Q: The target is a bacterial insulinase family protein: MKFARTIRFDKSDLNIFPVAAEEGELALVGTFSFSNIQSQDLKGKVKQAFSNGFIGCSSFGYSTLVSLVKVNEDDLIKLKHNVGQYFIEHYGAPSKAIAEKAASEEINFMSDLCKDHELGSLLSVSREWSEEGIKERFRTLPKAESCAEQKIWTVVDED

The starting nanobody, numbered sequentially, is: EVQLVESGGGLVQPGGSLTLSCAASGFSFFLHRMAWYRQAPGKKRELVAGITSIGTADYMDSVKGRFTISRDNAKNSVYLQMNSLRAEDTAVYYCATKPRYGTGLPRVWGQGTLVTVSS

Predicted starting complex, target first:
């Protein structure tokens, strides 16, 4: 199955995020980690995490990039349990069953995102916050390029 | 499908109390900040109170000390206890959340529940 792991080409994540993920963590899109934040709280490293961070699921720190990898079903079952426990400990999950259902939804969203891309591809995310909601954009990078070489994609992506 | 259903509105005298309820479905409620908004006739919709997934509340100044927002994550419900009601609290009250899934998803609103404060 296609999934994602955190990757970095340099140490920039350590300087821009409140907590940076290590390399090689199984990753989620991680939008849930901003569910309690209001627009006045989007400052500094928190704003960078919102704008450009995937979440690594060992540290629950952020990574600007993930790489597409192959995982087995046992890896995703363990990930579900780990993310479910995180929801119990750090969010208001009222039971293990509810927490793991939410974890499965996060895993399925990431898996669906990954299925459209080739193994070894790099993904980045950008987010914008508005009165209307959170706007997310995902972009693939060529395997040989760094994030610094990525063009800003065209703004208009409505419909 | 995300749905929010408000209830508990009605006619009440000044100084009275009401409890509004909002039942949520179609999403992982415990992960989301919830809010109450209100809209009086001829006015813009305004934020009344918000509550984080872990229960931290915030309020607009004019309701602070009179209104209390709370939630029950096991029942997928959010509440607004309104005490010492005044005529200016007359409005349609809306439960709201921002879904965190998908690209460009708007804030989700309930249908609203009318609160009328009148003698």
């Amino acid at each position: 199955m296609k999934f994602a792991r955190t990757i970095r080409f340099d140490k920039s994540d350590l300087n821009i995020f409140p907590v940076a993920a290590e390399e090689g963590e199984l990753a989620l899109v991680g939008t849930f980690s901003f569910s309690n934040i209001q627009s006045q709280d989007l400052k500094g490293k928190v704003k960078q995490a919102f704008s450009n961070g995937f979440i690594g699921c060992s540290s629950f720190g952020y990574s600007t990039l993930v790489s597409l990898v192959k995982v087995n079903e046992d890896d995703l079952i363990k990930l579900k349990h780990n993310v479910g426990q995180y929801f119990i400990e750090h969010y208001g999950a009222p039971s293990k069953a509810i927490a793991e259902k939410a974890a499965s939804e996060e895993i399925n969203f990431m898996s669906d995102l990954c299925k459209d891309h080739e193994l070894g591809s790099l993904l980045s995310v950008s987010r914008e916050w508005s009165e209307e909601g959170i706007k997310e954009r995902f972009r693939t990078l060529p395997k040989a390029e760094s994030c610094a070489e990525q063009k800003i994609w065209t703004v208009v992506d409505e419909d | 499908e995300v749905q929010l259903v408000e209830s508990g509105g009605g006619l009440v005298q000044p100084g009275g109390s009401l409890t509004l309820s909002c039942a949520a479905s179609g999403f992982s409620f415990f992960l989301h900040r919830m809010a109450w908004y209100r809209q009086a006739p001829g006015k813009k919709r305004e934020l009344v109170a918000g509550i984080t997934s872990i229960g931290t509340a915030d309020y607009m100044d004019s309701v602070k000390g009179r209104f209390t927002i709370s939630r029950d994550n096991a029942k997928n419900s959010v509440y607004l206890q309104m005490n010492s009601l005044r005529a200016e609290d007359t409005a349609v009250y809306y439960c709201a959340t921002k879904p965190r899934y998908g690209t460009g998803l708007p804030r989700v609103w309930g249908q609203g529940t009318l609160v009328t404060v009148s003698s």

A: Every structure and binding outcome here is a computational prediction, not a measurement.

Q: The first step mutates binder Ser28 to Phe, Phe30 to Ile, Thr52 to Gln and Leu105 to Met. Ser28 hydrogen-bonds to target Glu105, Phe30 nestles among target Phe87, Tyr91, Pro94 and Ile98, Thr52 meets target Asn36, and Leu105 grazes target Glu132. How should binding compare with the start?

A: It is likely far weaker, so the start remains the incumbent. No reliable pose emerges. Losing the Phe30 ring may empty a hydrophobic pocket, though any of the four mutations could contribute.

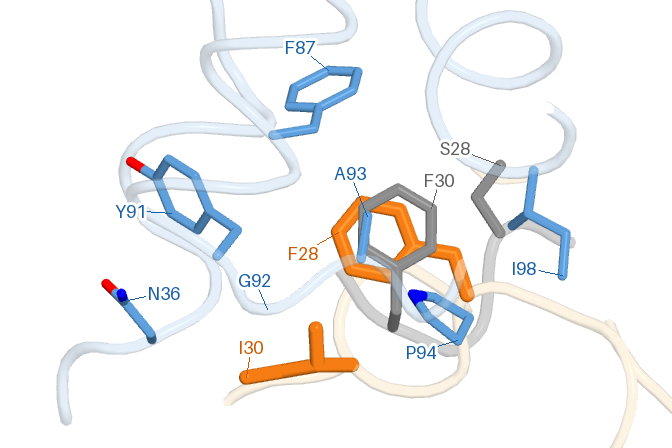
Phe30 to Ile and Ser28 to Phe, with old side chains gray, new ones orange, and target residues including Phe87, Tyr91 and Ile98 blue. Each close-up shows one of several predicted models, with close polar atoms joined by dashes; a bond that most other predictions lack is treated as absent in the text.

Q: Would Leu31 to Asp, Gly102 to Val and Thr103 to Glu compromise the hold? Leu31 lies against target Phe32, Phe87 and Tyr91, while the other two skim target Glu136.

A: Yes, probably severely, and the variant cannot be placed with confidence. Burying a carboxylate among aromatic rings is one plausible cost.

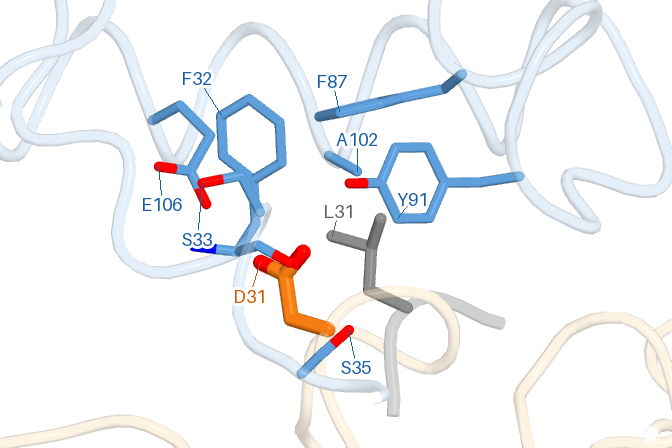
Leu31 to Asp, overlaid on the earlier pose beside target Phe32, Phe87 and Tyr91.

Q: Binder Arg107 hydrogen-bonds to the backbone of target Glu131 and Glu132. Does Arg107 to Ser gain or lose affinity?

A: Neither; predicted affinity is about the same, and the incumbent stays. Serine only brushes that loop, suggesting those bonds add little.

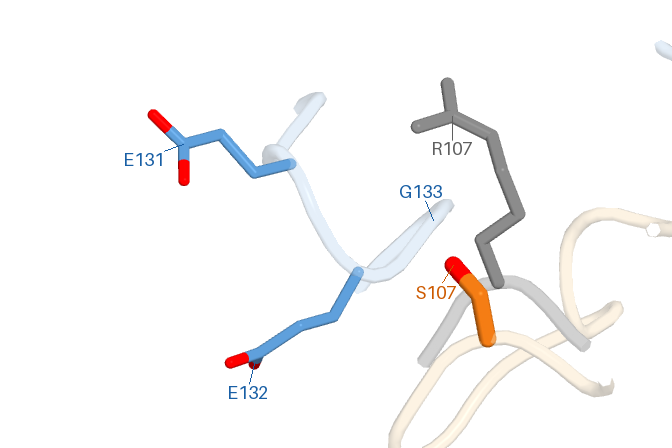
Arg107 to Ser beside target Glu131, Glu132 and Gly133.

Q: Do Phe30 to Thr, Arg33 to Glu and Gly104 to Asp reduce the hold? Phe30 fills its pocket, Arg33 bonds to target Ser35 and Gln38, and Gly104 has no lasting contact.

A: Yes, the predicted hold falls sharply, with no dependable pose. Threonine probably underfills the pocket, although the two new negative charges may also hurt.

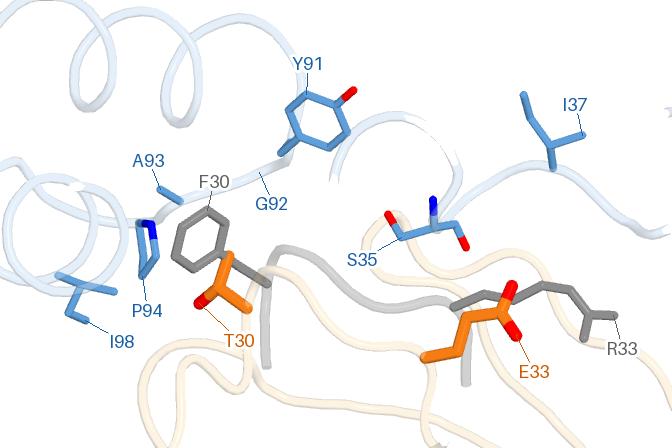
Phe30 to Thr and Arg33 to Glu near target Ser35, Tyr91 and Pro94.

Q: What is expected from His32 to Tyr, Arg100 to Leu and Thr103 to Asn? His32 grazes target Ser35, Arg100 forms a salt bridge with target Glu106, and Thr103 skims target Glu136.

A: Probably improved binding, making this the incumbent. Tyr32 rests against target Ser35 and Leu100 against target Ile134, while Asn103 stays peripheral. The added packing may outweigh the lost salt bridge.

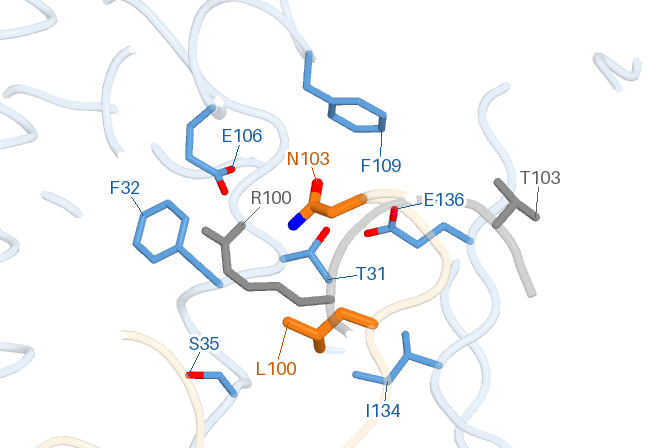
Arg100 to Leu and Thr103 to Asn near target Glu106, Ile134 and Glu136.

Q: Thr52, in CDR2, sits against target Asn36. True or false: with Thr52 to Val, the nanobody binds less well.

A: False; it is predicted to bind better, and valine is kept. It touches the same residue, and the backbone of binder Leu31 gains a hydrogen bond to target Asn36. Swapping a hydroxyl for a methyl may help the loops settle.

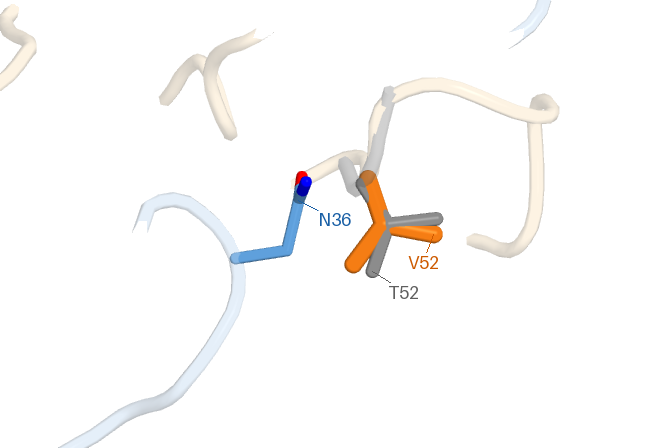
Thr52 to Val beside target Asn36.

Q: Asp58, also in CDR2, only just reaches target Gln38. How should Asp58 to Gly compare with the incumbent?

A: Binding is likely much impaired. Glycine makes no stable contact, and binder Leu31 and Arg33 lose backbone bonds to the target's Ser35–Asn36 segment. Asp58's slight contact cannot explain this; glycine may loosen the binder's own structure.

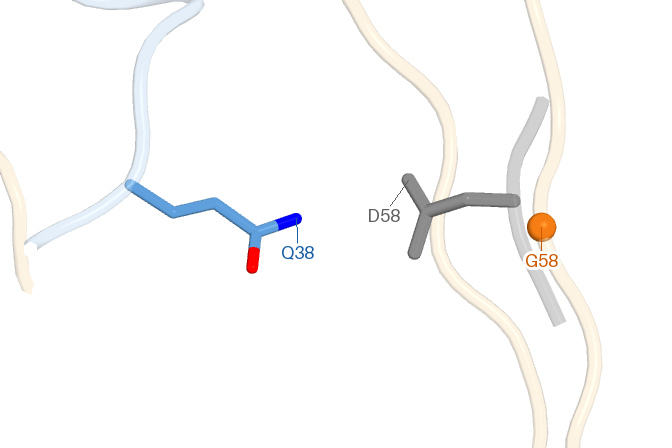
Asp58 to Gly beside target Gln38.

Q: Would Lys98 to Leu, Leu100 to Arg, Asn103 to Leu and Pro106 to Thr, all in CDR3, compromise the hold? In the incumbent, Lys98 meets target Gly133, Leu100 meets target Thr31, and the others skim the target between Glu132 and Glu136.

A: Unlikely; the hold probably tightens, and all four carry forward. Leu98 covers target Gly133 and Ile134. Arg100 hydrogen-bonds to target Thr31, leans on Phe109 and forms a salt bridge with Glu136. Binder Leu103 pairs backbones with target Glu136 and touches Phe138. CDR3 seems to fit this strand better, though no single mutation can take the credit.

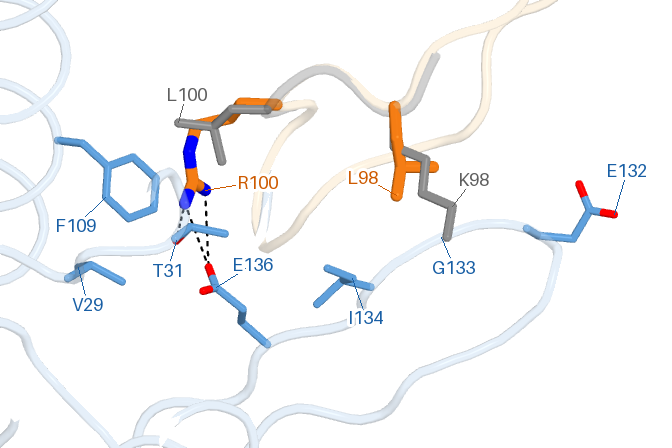
Leu100 to Arg and Lys98 to Leu near target Thr31, Phe109, Ile134 and Glu136.

Q: Binder Ser28 hydrogen-bonds to Glu105 on a target helix. Does Ser28 to Trp gain or lose affinity?

A: Neither; modelled affinity is roughly conserved, so serine stays. Tryptophan keeps that bond and spreads over target Ile98, Lys101 and Ala102, but losses elsewhere, including binder Leu31's contact with target Phe32, may offset this.

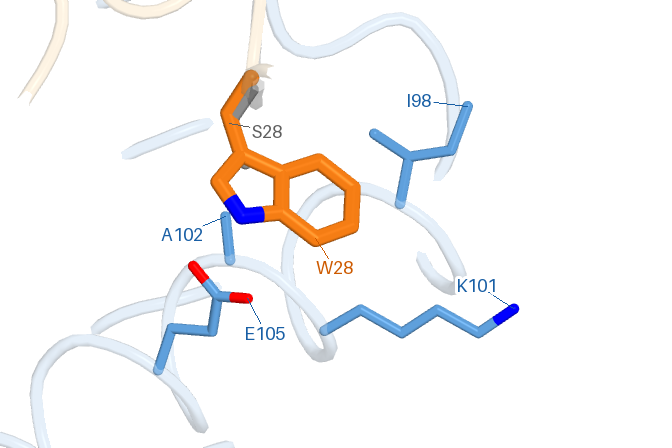
Ser28 to Trp beside target Ile98, Lys101, Ala102 and Glu105.

Q: Do Ser28 to Asn, Arg33 to Leu and Arg100 to Tyr reduce the hold? The outgoing side chains bond to target Glu105, Gln38, and Thr31 plus Glu136, respectively.

A: Yes, the computed hold is greatly reduced. Asn28 keeps its bond, but Leu33 loses target Gln38, and Tyr100 merely rests on target Thr31. Losing both arginines' polar contacts is a likely cause.

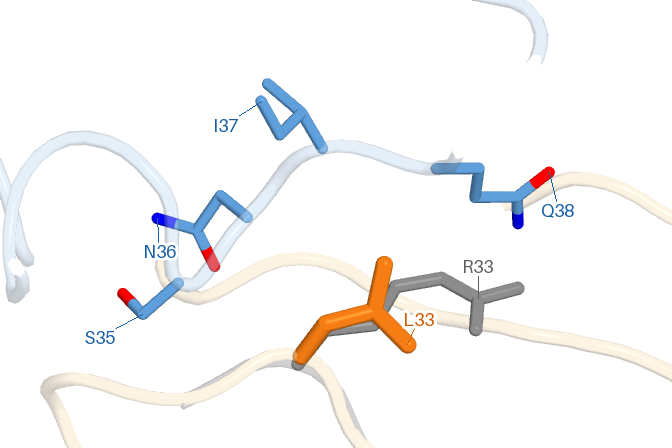
Arg33 to Leu beside target Ser35, Asn36 and Gln38.

Q: What is expected from Leu98 to Ile, Leu103 to Tyr and Leu105 to Gln? These leucines line the target strand from Gly133 to Phe138, with Leu105 also touching target Thr31 and Ser35.

A: Probably unchanged binding, so the incumbent stands. Ile98 loses packing, Tyr103 adds target Phe109, and Gln105 hydrogen-bonds to target Thr31 and Ser35. Backbone pairing with the strand survives, which may explain the tolerance.

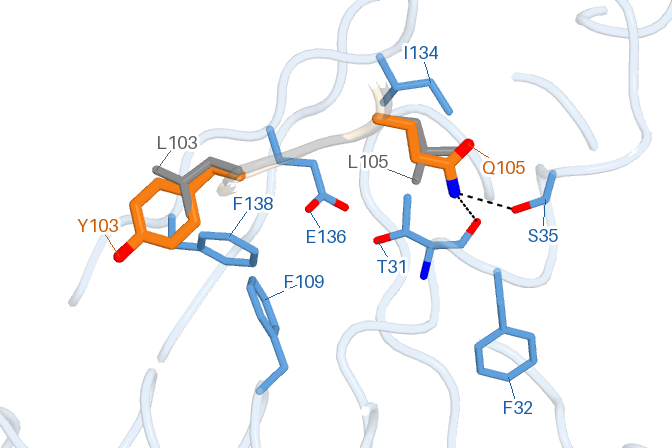
Leu105 to Gln and Leu103 to Tyr near target Thr31, Ser35, Phe109 and Phe138.

Q: Next come Arg33 to Thr, Val52 to Tyr, Leu105 to Met and Arg107 to His, where the old contacts include target Gln38, Asn36, Ile134 and Glu132, respectively. True or false: this binds less well than the incumbent.

A: True, by prediction. Tyr52, Met105 and His107 retain their partners, whereas Thr33 bonds to target Ser35 and Asn36 but misses Gln38. That shorter reach, or the extra bulk of Tyr52, may be responsible.

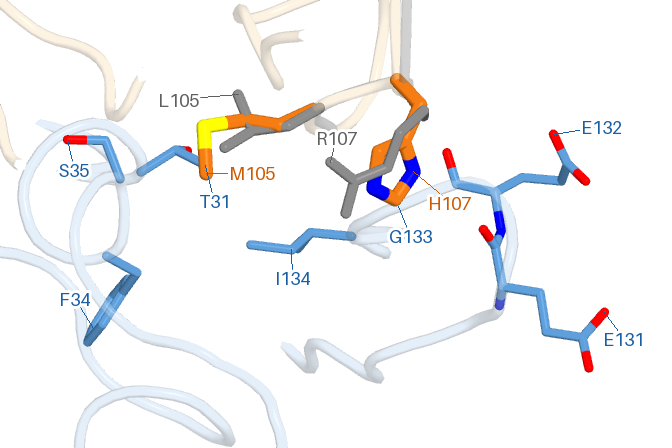
Leu105 to Met and Arg107 to His near target Thr31, Ser35, Glu132 and Ile134.

Q: Binder Ser53 bonds to target Asn36 through both backbone and side chain, and touches target Tyr91. How should Ser53 to Phe compare?

A: Binding is likely impaired. The ring lies against target Asn36, His90 and Tyr91, but both hydrogen bonds vanish. A small polar residue seems to suit this spot better.

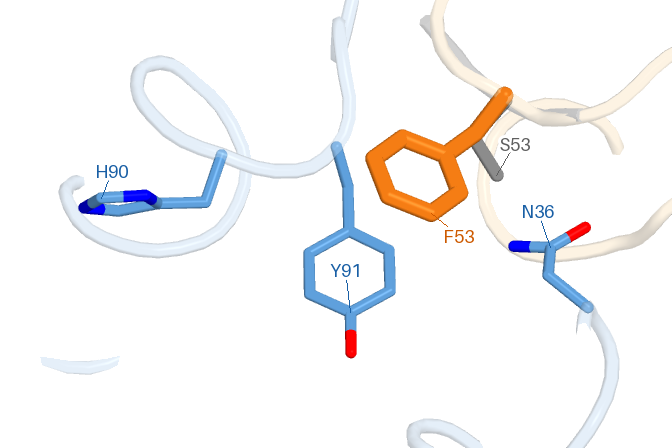
Ser53 to Phe beside target Asn36, His90 and Tyr91.

Q: Would Leu31 to Tyr, Tyr32 to Trp, Ile54 to Leu and Gly102 to Thr compromise the hold? Leu31 occupies the target's aromatic cluster, Tyr32 meets target Ser35, Ile54 meets target Tyr91, and Gly102 grazes target Phe109.

A: Yes, it likely weakens. Those contacts persist and Tyr31 adds a bond to target Glu106, but binder Leu98 and Leu105 lose some packing. Larger CDR1 rings may nudge CDR3 out of place.

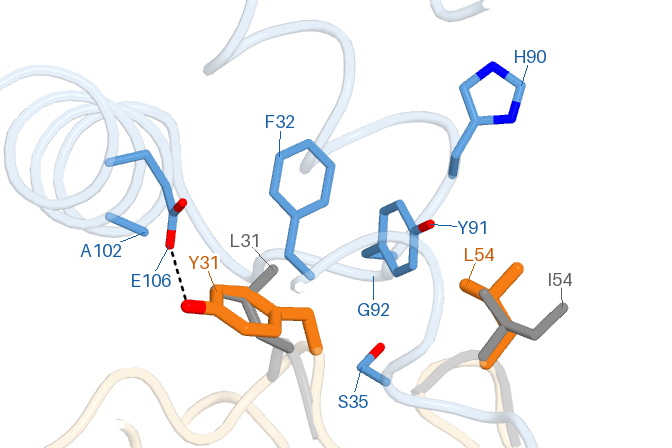
Leu31 to Tyr and Ile54 to Leu near target Phe32, His90, Tyr91 and Glu106.

Q: Does Tyr32 to His alone, reverting the residue against target Ser35, gain or lose affinity?

A: It loses predicted affinity. Histidine hardly reaches target Ser35, the pose shifts, and binder Leu31 and Arg33 lose backbone bonds. Tyrosine apparently steadies CDR1 on this target loop.

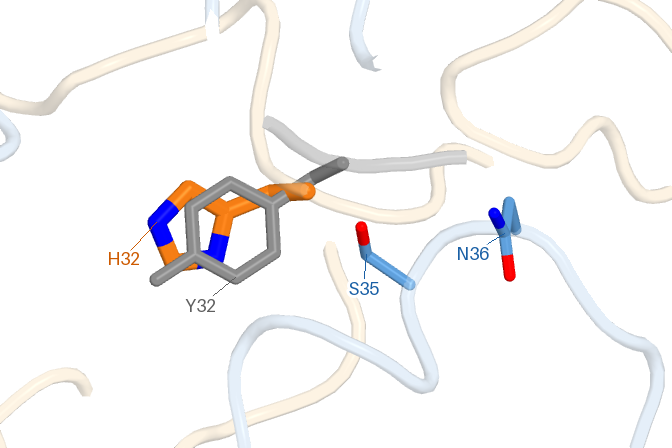
Tyr32 to His beside target Ser35 and Asn36.

Q: Do Phe30 to Trp, Leu98 to Ser, Leu103 to Tyr and Gly104 to Arg reduce the hold? Phe30 fills its pocket, the leucines line the target strand, and Gly104 lightly touches it.

A: Yes, the expected hold is far weaker. Trp30 and Tyr103 keep similar contacts, but Ser98 lets go and Arg104 sits beside target Lys135. Lost packing and charge repulsion are plausible causes.

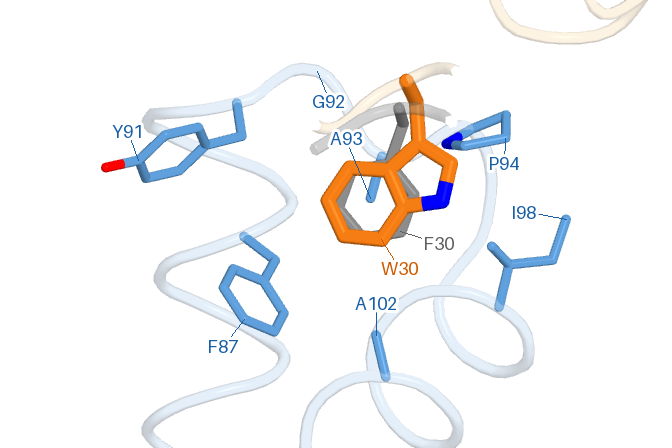
Phe30 to Trp among target Phe87, Tyr91, Pro94 and Ile98.

Q: What is expected from Leu31 to Pro, Ser53 to Arg and Leu103 to Phe? Leu31 sits in the target's aromatic cluster, Ser53 bonds to target Asn36, and Leu103 pairs with target Glu136.

A: Probably greatly diminished binding, with a shifted pose. Pro31 leaves the cluster, Arg53 loses the hydrogen bonds, and Phe103 trades strand pairing for contact with target Phe109. All three binder loops seem to lose an anchor.

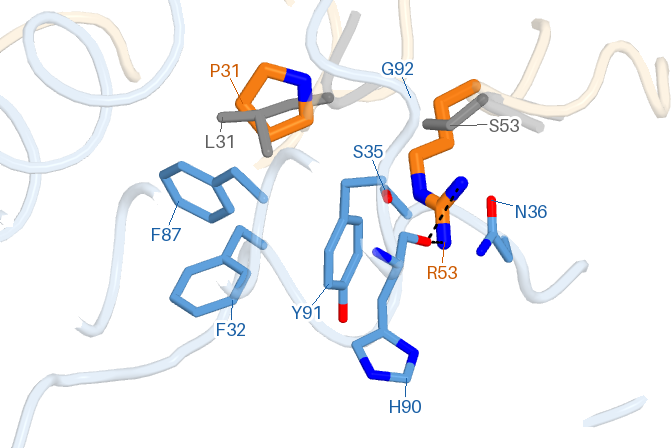
Leu31 to Pro and Ser53 to Arg near target Phe32, Asn36, Phe87 and Tyr91.

Q: Besides that pairing, binder Leu103 touches target Phe138. True or false: with Leu103 to Asn, the nanobody binds less well.

A: False; it is predicted to bind about as well, and the incumbent stays. Asparagine keeps both interactions, so backbone placement probably matters more here than hydrophobicity.

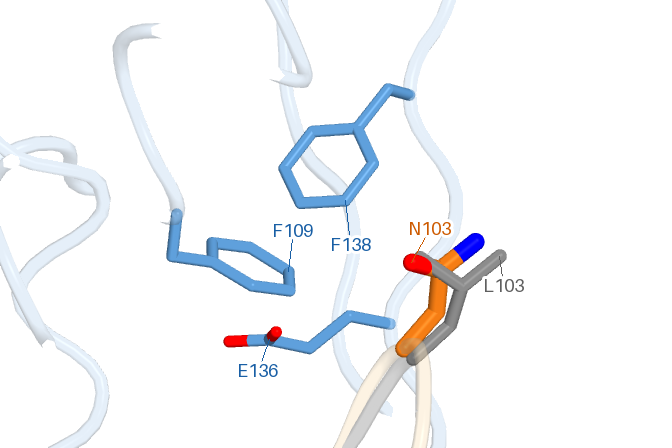
Leu103 to Asn beside target Phe109, Glu136 and Phe138.

Q: Which design comes out best overall?

A: The incumbent, predicted to bind far better than the start and with a confidently modelled interface: EVQLVESGGGLVQPGGSLTLSCAASGFSFFLYRMAWYRQAPGKKRELVAGIVSIGTADYMDSVKGRFTISRDNAKNSVYLQMNSLRAEDTAVYYCATLPRYGLGLTRVWGQGTLVTVSS

Its net mutations are His32 to Tyr, Thr52 to Val, Lys98 to Leu, Thr103 to Leu and Pro106 to Thr.

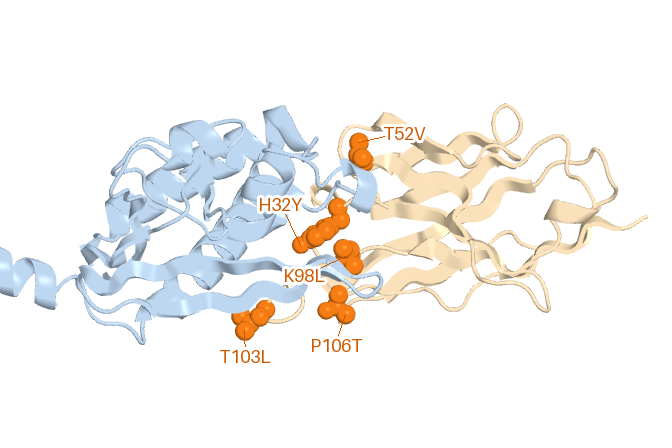
The whole final complex, with the target pale blue, the binder pale orange and side chains that differ from the start as orange spheres.

Q: What does this target want from a binder?

A: The predictions favor three contact areas. The hydrophobic patch around target Phe87 and Tyr91 suits an aromatic Phe30 and an aliphatic Leu31 on the binder, though neither is varied alone.

The target's Ser35–Gln38 loop favors backbone hydrogen bonds, supported by the ring of binder Tyr32, a compact nonpolar Val52, a small polar Ser53 and probably the long reach of Arg33. Binder Asp58 appears to help indirectly.

The target's Gly133–Phe138 strand favors backbone pairing with binder positions 103 and 105, alongside a hydrophobic Leu98 and an Arg100 that reaches target Glu136. Binder positions 28, 103, 105 and 107 tolerate some variety, and extra contacts there need not improve predicted affinity.

The predictions disfavor bulk at binder position 53, glycine at 58 and histidine at 32. Less certainly, since these come with other mutations, they disfavor shrinking Phe30, charge or proline at 31, shortening Arg33, and placing a positive charge beside target Lys135.